Reading an antibody interface on a sulfur carrier protein

The target is the molybdopterin synthase sulfur carrier subunit from Roseovarius, and the binder is an antibody Fv.

Target sequence: MVQVRIWGSLASATDDQTEVEIEAGTLRELLDGLAEKYPGLKPQLDRGVSVAIDGKVYNDSWFTPIQPDSEVVLLARLRGG

Starting binder: VH: DVQLQESGPGLVKPSQSLSLTCSVTGYSIARGHSWNWIRQFPGNKLEWMGYINAKGGTYYNPSLKNRVSITRDTSKNQFFLKLNSVTAEDTARYYCTRFRLGFDYWGQGTLVTVSA VL: DIVMTQSQKFMSTSVGDRVSITCKASQNVLDLFAWYQQKPGQSPKLLIYSADTRYTGVPDRFTGSGSGTDFTLTINNMKSEDLADYFCQQGLRRYPTFGAGTKLELK

Computed backbone of the complex, before any changes:
């Protein structure tokens, strides 16, 4: 199980839970698991998100491995500026 | 309207344990977010101590994890700090606070003095 | 550990001035960054979150800017009630860290 911090307004789609647990070993599995467990996230996931894994940002590197003790943050796509 | 209030003894002897309570109104600690303890030393330095999340998971500052524990009672909407084996260096103002987008609600803080 | 550095410990200012307080992070923290105000005898108050977004009730004379490693809090038209300590904070990691603070003082 990977713990995911849900940043900002995204938490409204996870029933105001700013930390959730998902069974995943890769970024793809994480995003798929989030969409399955929290269907309200799916529109934002489809529009695009950024994922910080242990402080490093990934936008579309779906096969990136995730360790069970990794610090993971889900963000809406980062703002320009 | 969310409010947090710290309570507990203001004086603790060295080698004993410091125990504090945070009472929360206006939001269930089991519903969302993280519920944190932060202390402020003389000289204003802020140090995050740890949190308990809405599902009861705990995370601690690595420099304190052998001494700190955070627990809760969801029926009373309270969470607790215990800090073991205190020394004079643990003298600080202790705050409970909620993290959502930042630390958005703070208690007024309680001064704890560690003195023989 | 992500070190948050506020290079100016004290800043002298006057009512009506434009004041800028800076904070540097030791690594990229994206926009997961906040500013806090603390007046004597009070708890810290959240001013700015996500680097540039004012918290509810914060006057528009307070603006946050920056991303990544370099962040600035600007107070336009400084008022006497703005005399306080200001702290920066990163929220990228689960283990948040704070700057040492900048105290605004009257000239």
């Amino acid at each position: 199980m990977v713990q995911v911090r849900i940043w900002g307004s995204l938490a409204s789609a996870t029933d105001d839970q700013t930390e959730v647990e998902i069974e995943a070993g890769t970024l793809r599995e994480l995003l798929d698991g989030l969409a399955e467990k929290y269907p309200g996230l799916k529109p934002q996931l489809d529009r695009g998100v950024s994922v910080a894994i242990d402080g490093k940002v990934y936008n579309d590197s779906w096969f990136t491995p995730i360790q069970p003790d990794s610090e993971v943050v889900l963000l809406a796509r980062l703002r320009g500026g | 309207d969310v409010q947090l209030q710290e309570s507990g003894p203001g004086l603790v002897k060295p080698s004993q344990s410091l125990s504090l309570t945070c009472s929360v109104t206006g939001y269930s600690i089991a519903r969302g977010h993280s519920w944190n303890w932060i202390r402020q030393f003389p000289g204003n330095k802020l140090e995050w101590m740890g949190y308990i999340n809405a599902k009861g998971g705990t995370y601690y500052n690595p420099s304190l994890k052998n001494r700190v524990s955070i627990t809760r009672d969801t029926s009373k909407n309270q969470f607790f700090l215990k800090l073991n084996s205190v020394t004079a260096e643990d003298t600080a103002r202790y705050y409970c606070t909620r993290f959502r987008l930042g630390f958005d609600y703070w208690g007024q803080g309680t001064l704890v003095t560690v003195s023989a | 550990d992500i070190v948050m550095t506020q290079s100016q410990k004290f800043m002298s200012t006057s009512v009506g001035d434009r004041v800028s307080i800076t904070c540097k992070a030791s690594q990229n923290v994206l926009d997961l960054f906040a500013w806090y105000q603390q007046k004597p005898g009070q708890s810290p108050k959240l001013l700015i979150y996500s680097a540039d977004t004012r918290y509810t009730g914060v006057p528009d004379r307070f603006t946050g800017s920056g991303s990544g490693t370099d962040f600035t809090l600007t107070i336009n038209n400084m008022k006497s009630e703005d005399l306080a300590d200001y702290f920066c904070q990163q929220g990228l990691r689960r283990y948040p860290t704070f700057g040492a603070g900048t105290k605004l003082e009257l000239k």

The site takes in the target's strand residues Q3, R5, W7, E19, A52, V57, V73 and L75, helical A11, and loop residues including G8, D15 to T18, D54, G55, E71 and L78. HC and LC mark the binder's heavy and light chains, each numbered sequentially. All structures and binding changes are computed predictions, not measurements. Each trial applies swaps to the incumbent, the best design so far.

Q: Trial 1 applies HC S34N/L101F and LC L32M, in CDR-H1, H3 and L1. The starting design has no reliable pose, so the old contacts are unknown. What is the predicted binding consequence?

A: Improvement, and this becomes the incumbent. HC N34 hydrogen-bonds to target T18, HC F101 packs against target G8, and LC M32 lies on target W7, V73 and L75. Flexible methionine plausibly suits that hydrophobic patch, and glycine leaves room for a ring, but no single swap can be credited.

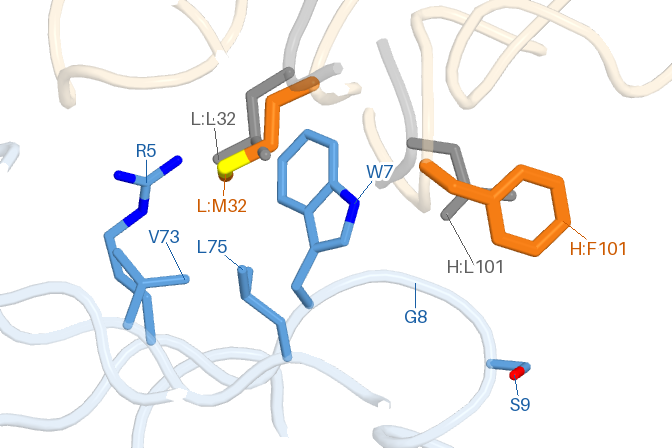
LC L32M and HC L101F near target W7, G8, V73 and L75, with old side chains gray, new ones orange and target residues blue. Dashes in these pictures mark polar contacts in a single prediction; only those that persist from model to model count as bonds in the text.

Q: Trial 2 is HC Y51T with LC L92N. HC Y51, in CDR-H2, hydrogen-bonds to and packs against target E19; the backbone of LC L92, in CDR-L3, bonds to target R5. What would you expect?

A: Expect weaker binding, likely. The variant has no dependable pose and is dropped. Threonine may be too short to reach target E19, and asparagine removes a hydrophobic side chain.

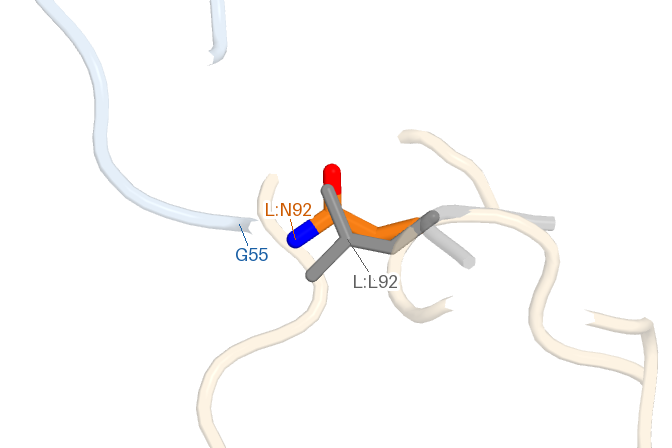
LC L92N beside target G55, with the variant laid onto the earlier pose.

Q: Trial 3 is HC N53D with LC R93S. HC N53 hydrogen-bonds to target E19, while LC R93 rests on target D54 and forms a salt bridge with E71. Is stronger binding predicted?

A: No, it appears weaker, and the pose is uncertain. Both swaps make the binder more negative opposite acidic residues, a likely cost.

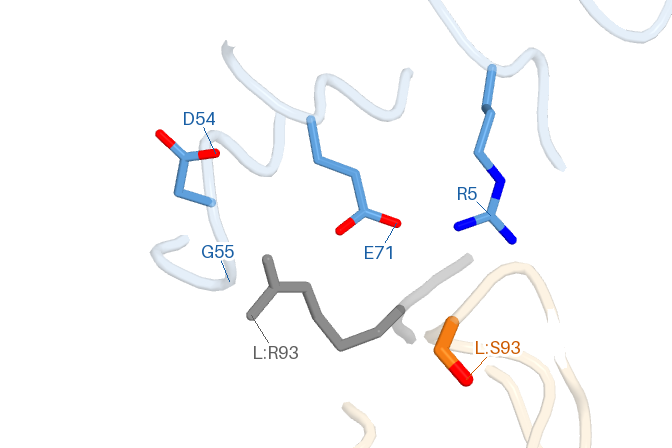
LC R93S with target R5, D54, G55 and E71.

Q: Trial 4 is HC N34L/Y59F. The old residues hydrogen-bond to target T18 and Q3, respectively. Is this predicted to help, hinder or do neither?

A: A hindrance, with no clear placement on the target. Neither new side chain can hydrogen-bond, though this trial alone cannot say which loss matters.

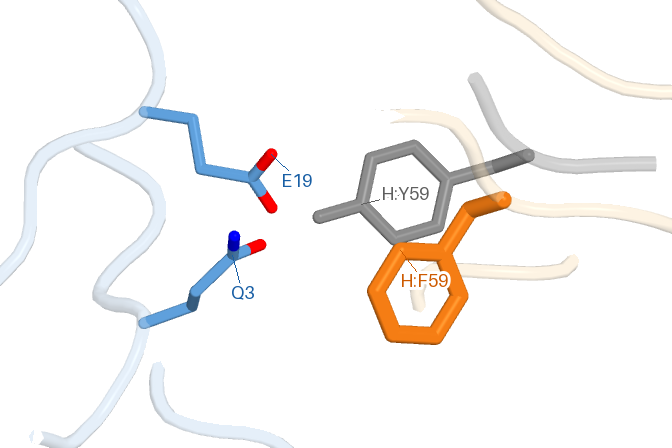
HC Y59F with target Q3 and E19.

Q: Trial 5 is HC G32F with LC R93G. HC G32, in CDR-H1, only grazes target D16 and Q17, and LC R93 pairs with target E71. What is the predicted consequence?

A: Decline, and a large one, leaving no trustworthy pose. Phenylalanine may crowd the target loop, while glycine forfeits the salt bridge and may loosen CDR-L3.

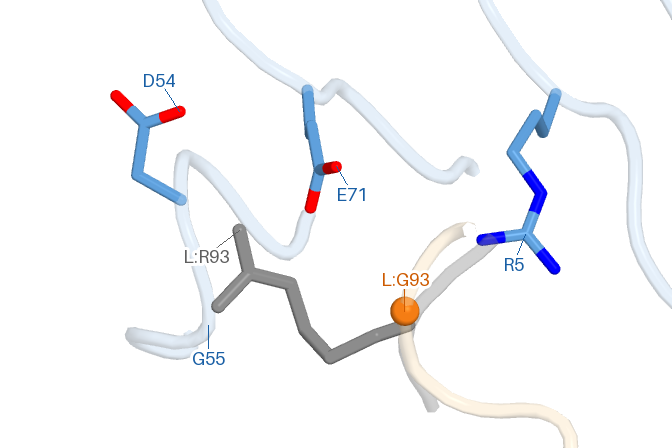
LC R93G with target R5, D54, G55 and E71.

Q: Trial 6 is HC K55S/Y59F, both in CDR-H2. HC K55 brushes target Q17 and E19, and HC Y59 hydrogen-bonds to target Q3. What would you expect?

A: Expect roughly unchanged binding, so the incumbent stays. HC S55 makes no lasting contact, and HC F59 packs against target Q3. The lysine and the hydroxyl both seem dispensable, which points to HC N34L as the likelier problem in trial 4.

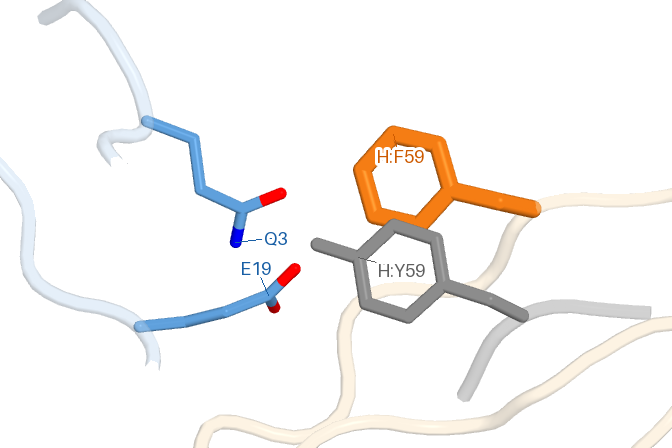
HC Y59F beside target Q3 and E19.

Q: Trial 7 pairs HC K55S, at that same light contact, with LC R94H. LC R94 forms a salt bridge with target E19 and a backbone hydrogen bond to E71. Is stronger binding predicted?

A: No, it appears far weaker, without a settled pose. Since HC K55S is tolerated in trial 6, suspicion falls on the histidine, which is shorter than arginine and mostly uncharged.

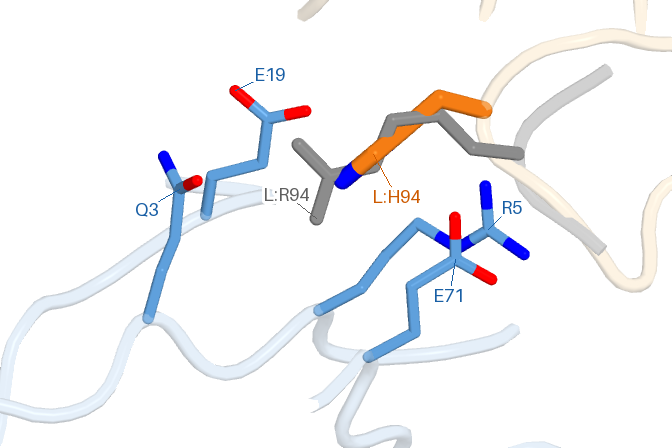
LC R94H with target Q3, R5, E19 and E71.

Q: Trial 8 is HC G32K/N53H with LC G91N. HC G32 skims target D16 and Q17, HC N53 bonds to target E19, and the LC G91 backbone bonds to target R5. Help, hindrance or neither?

A: A large predicted hindrance, and the pose is unresolved. All the new side chains are bigger, so crowding is plausible, especially where glycines are replaced.

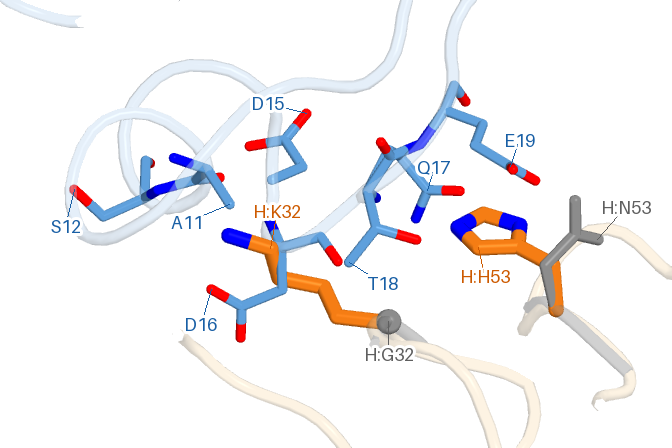
HC N53H/G32K near target D16, Q17, T18 and E19, with the variant laid onto the earlier pose.

Q: Trial 9 is HC Y27W with LC G91Q/R93D. HC Y27 hydrogen-bonds to target D16, the LC G91 backbone to target R5, and LC R93 pairs with target E71. Which word describes the predicted effect?

A: Decline, with no reliable pose. Aspartate could be repelled by target D54 and E71, though the lost hydroxyl or the bulk of glutamine may also contribute.

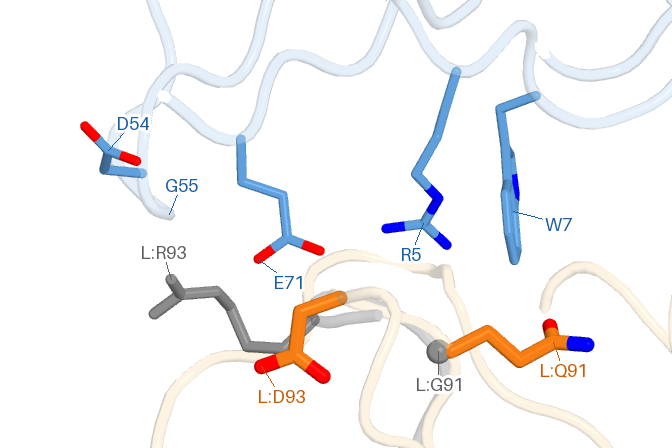
LC G91Q/R93D with target R5, W7, D54 and E71.

Q: Trial 10 is HC Y51F with LC L92F. HC Y51 bonds to and leans on target E19, and the LC L92 backbone bonds to target R5. What would you expect?

A: Expect weaker binding, likely, with an uncertain pose. As in trial 2, the variant lacks the tyrosine hydroxyl that can reach target E19, but both trials also alter LC position 92.

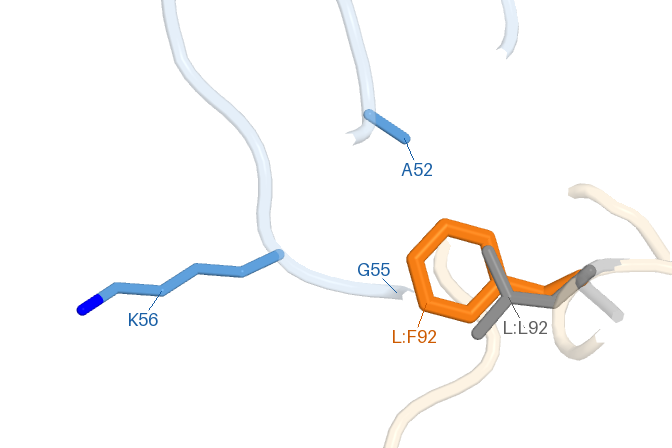
LC L92F near target A52, G55 and K56, with the variant laid onto the earlier pose.

Q: Trial 11 is LC M32A/G91P. LC M32 covers target W7, V73 and L75, and the LC G91 backbone bonds to target R5. Is stronger binding predicted?

A: No, it appears weaker, and no firm pose emerges. Alanine probably leaves the hydrophobic patch uncovered, and proline may distort the backbone facing target R5.

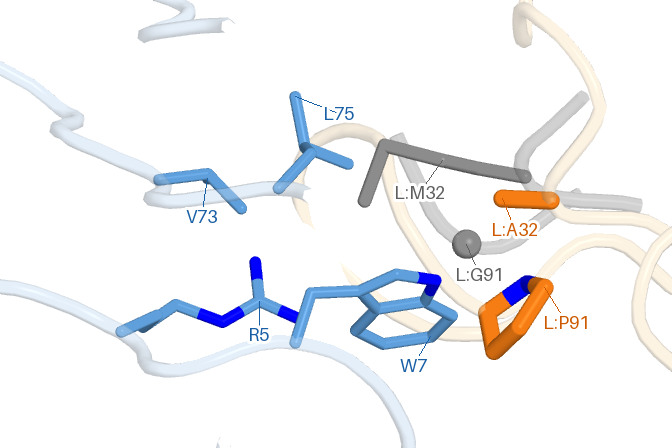
LC M32A/G91P with target R5, W7, V73 and L75.

Q: Trial 12 is HC G32S with LC L92F. HC G32 lightly meets target D16 and Q17, and LC L92 makes its backbone bond to target R5. What is the verdict?

A: A large predicted help, giving a new incumbent. HC S32 hydrogen-bonds to the target backbone at D16 and T18 and packs against Q17. LC F92 keeps the backbone bond and adds packing on target A52 and G55. Nearby contacts reshuffle: HC H33 replaces HC N34 at target T18, and HC R100 forms a salt bridge with target D16 as HC Y27 and R31 release it. Serine seems small enough to fit where phenylalanine and lysine may not. Neither swap is isolated, but HC Y51F now looks the likelier liability in trial 10.

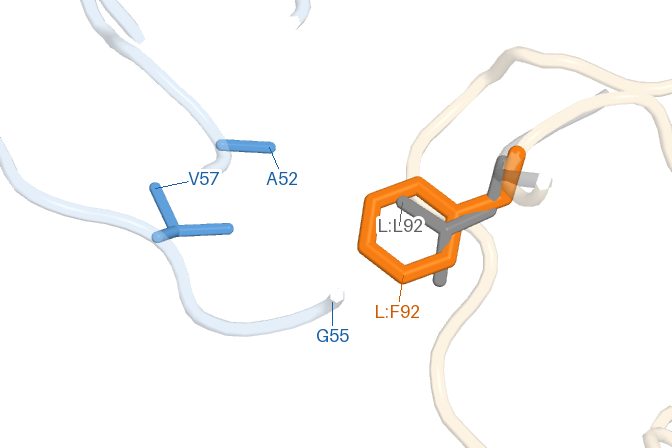
LC L92F with target A52, G55 and V57.

Q: Trial 13 is LC G91A/P96Y, both in CDR-L3. LC G91 has its backbone bond to target R5, and LC P96 has no consistent contact. What is predicted?

A: Improvement, and both swaps are carried forward. LC A91 keeps the bond and packs against target W7, while LC Y96 just reaches target R5. HC N34 gains a hydrogen bond to target E19, and LC R93 adds packing on target E71. A methyl may fill a space that suits asparagine, glutamine and proline poorly, though the tyrosine could share the credit.

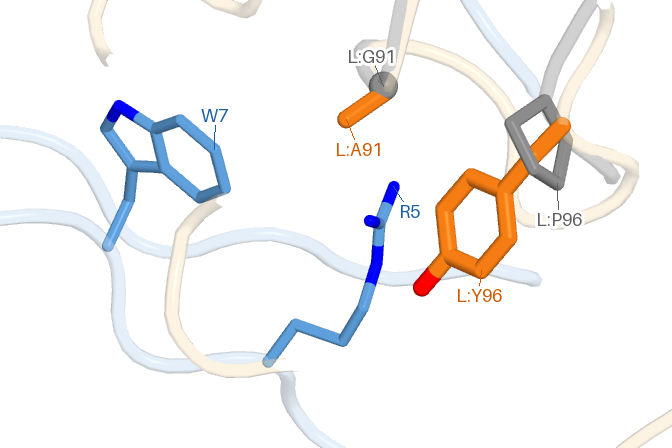
LC G91A/P96Y with target R5 and W7.

Q: Trial 14 is LC M32Y/R93K. LC M32 sits on target W7, V73 and L75; LC R93 lies along target D54, G55 and E71, pairing with the last. What would you expect?

A: Expect much weaker binding, likely. LC Y32 keeps target W7 and L75 but loses V73, and LC K93 only grazes target R5 and E71. LC S50 gains a hydrogen bond to target W7, while LC L30 loses target L78. The rigid ring may fit less well, and positive charge alone does not preserve the salt bridge.

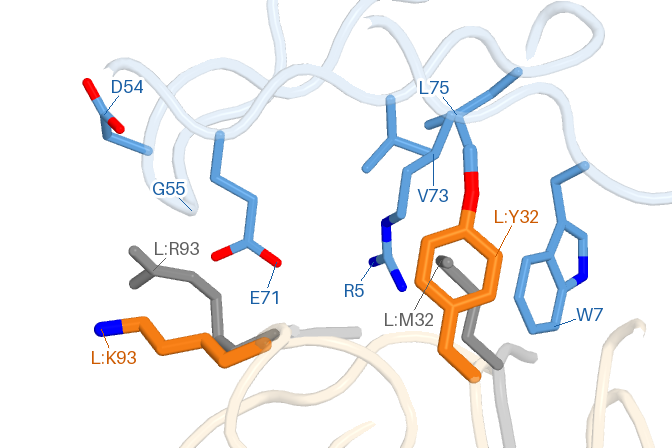
LC M32Y/R93K with target W7, D54, E71, V73 and L75.

Q: Trial 15 is HC Y59W/F101Y with LC R93T. HC Y59 now only brushes target Q3 and E19, HC F101 packs against target W7, G8, A11 and T18, and LC R93 pairs with target E71. Is stronger binding predicted?

A: No, it appears weaker. HC W59 rests on target Q3, and HC Y101 gains a bond to the target G8 backbone but loses A11. LC T93 scarcely reaches target R5 and E71, and LC M32 slips off target L75. The missing salt bridge may outweigh the new contacts.

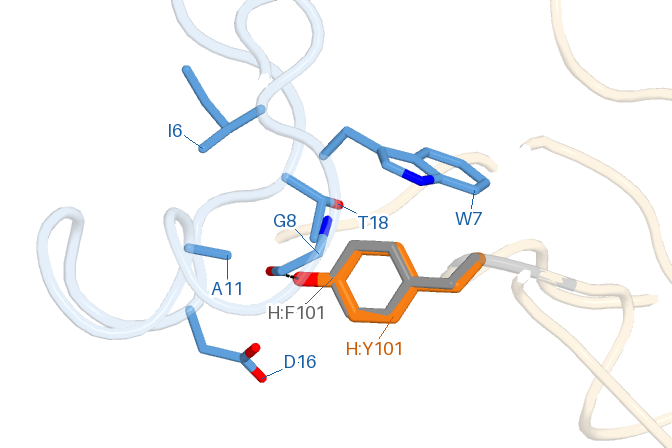
HC F101Y with target W7, G8, A11 and T18.

Q: Trial 16 is HC Y59F with LC F33L. HC Y59 grazes target Q3 and E19, and LC F33, in CDR-L1, has no regular contact. Help, hindrance or neither?

A: Neither, really, in the prediction, so the incumbent stays. HC F59 packs against target Q3, and LC L33 remains off the target. HC N53 gains target E19 and LC F92 gains V57, while LC L30, M32 and R94 lose contacts with target L75, V73 and E19, respectively. These shifts may cancel.

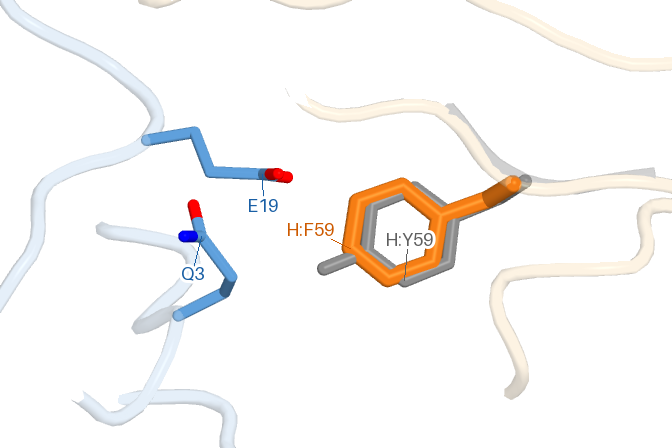
HC Y59F near target Q3 and E19.

The overall best is the trial 13 design, carrying HC G32S/S34N/L101F and LC L32M/G91A/L92F/P96Y. It has a confident modelled interface and is predicted to bind far better than the start.

Final binder: VH: DVQLQESGPGLVKPSQSLSLTCSVTGYSIARSHNWNWIRQFPGNKLEWMGYINAKGGTYYNPSLKNRVSITRDTSKNQFFLKLNSVTAEDTARYYCTRFRFGFDYWGQGTLVTVSA VL: DIVMTQSQKFMSTSVGDRVSITCKASQNVLDMFAWYQQKPGQSPKLLIYSADTRYTGVPDRFTGSGSGTDFTLTINNMKSEDLADYFCQQAFRRYYTFGAGTKLELK

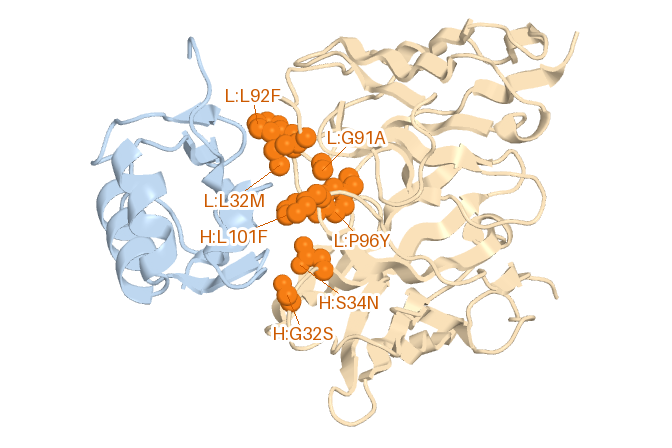
The whole final complex, with the target pale blue, the binder pale orange and side chains that differ from the start as orange spheres.

The predictions favor hydrophobic cover around target W7: HC F99 and F101, flexible LC M32 and small LC A91, with LC L30 on target V57, L75 and L78 and aromatic LC F92 over target A52 and G55. The backbone at LC 91 and 92 holds target R5.

On the acidic surfaces they favor arginines and hydrogen-bond donors. LC R93 and R94 pair with target E71 and E19, and HC R31 and R100 with target D15 and D16. HC N34 and Y51 bond to target E19, HC N53 to Q3, and HC S32 and H33 to the loop around T18. HC 55, HC 59 and LC 33 seem more forgiving.

With the caution that swaps always come in groups, the predictions argue against bulk at HC 32 or LC 91, alanine or tyrosine at LC 32, removing the donors at HC 34 and 51, adding negative charge near the target's acids, and replacing either CDR-L3 arginine.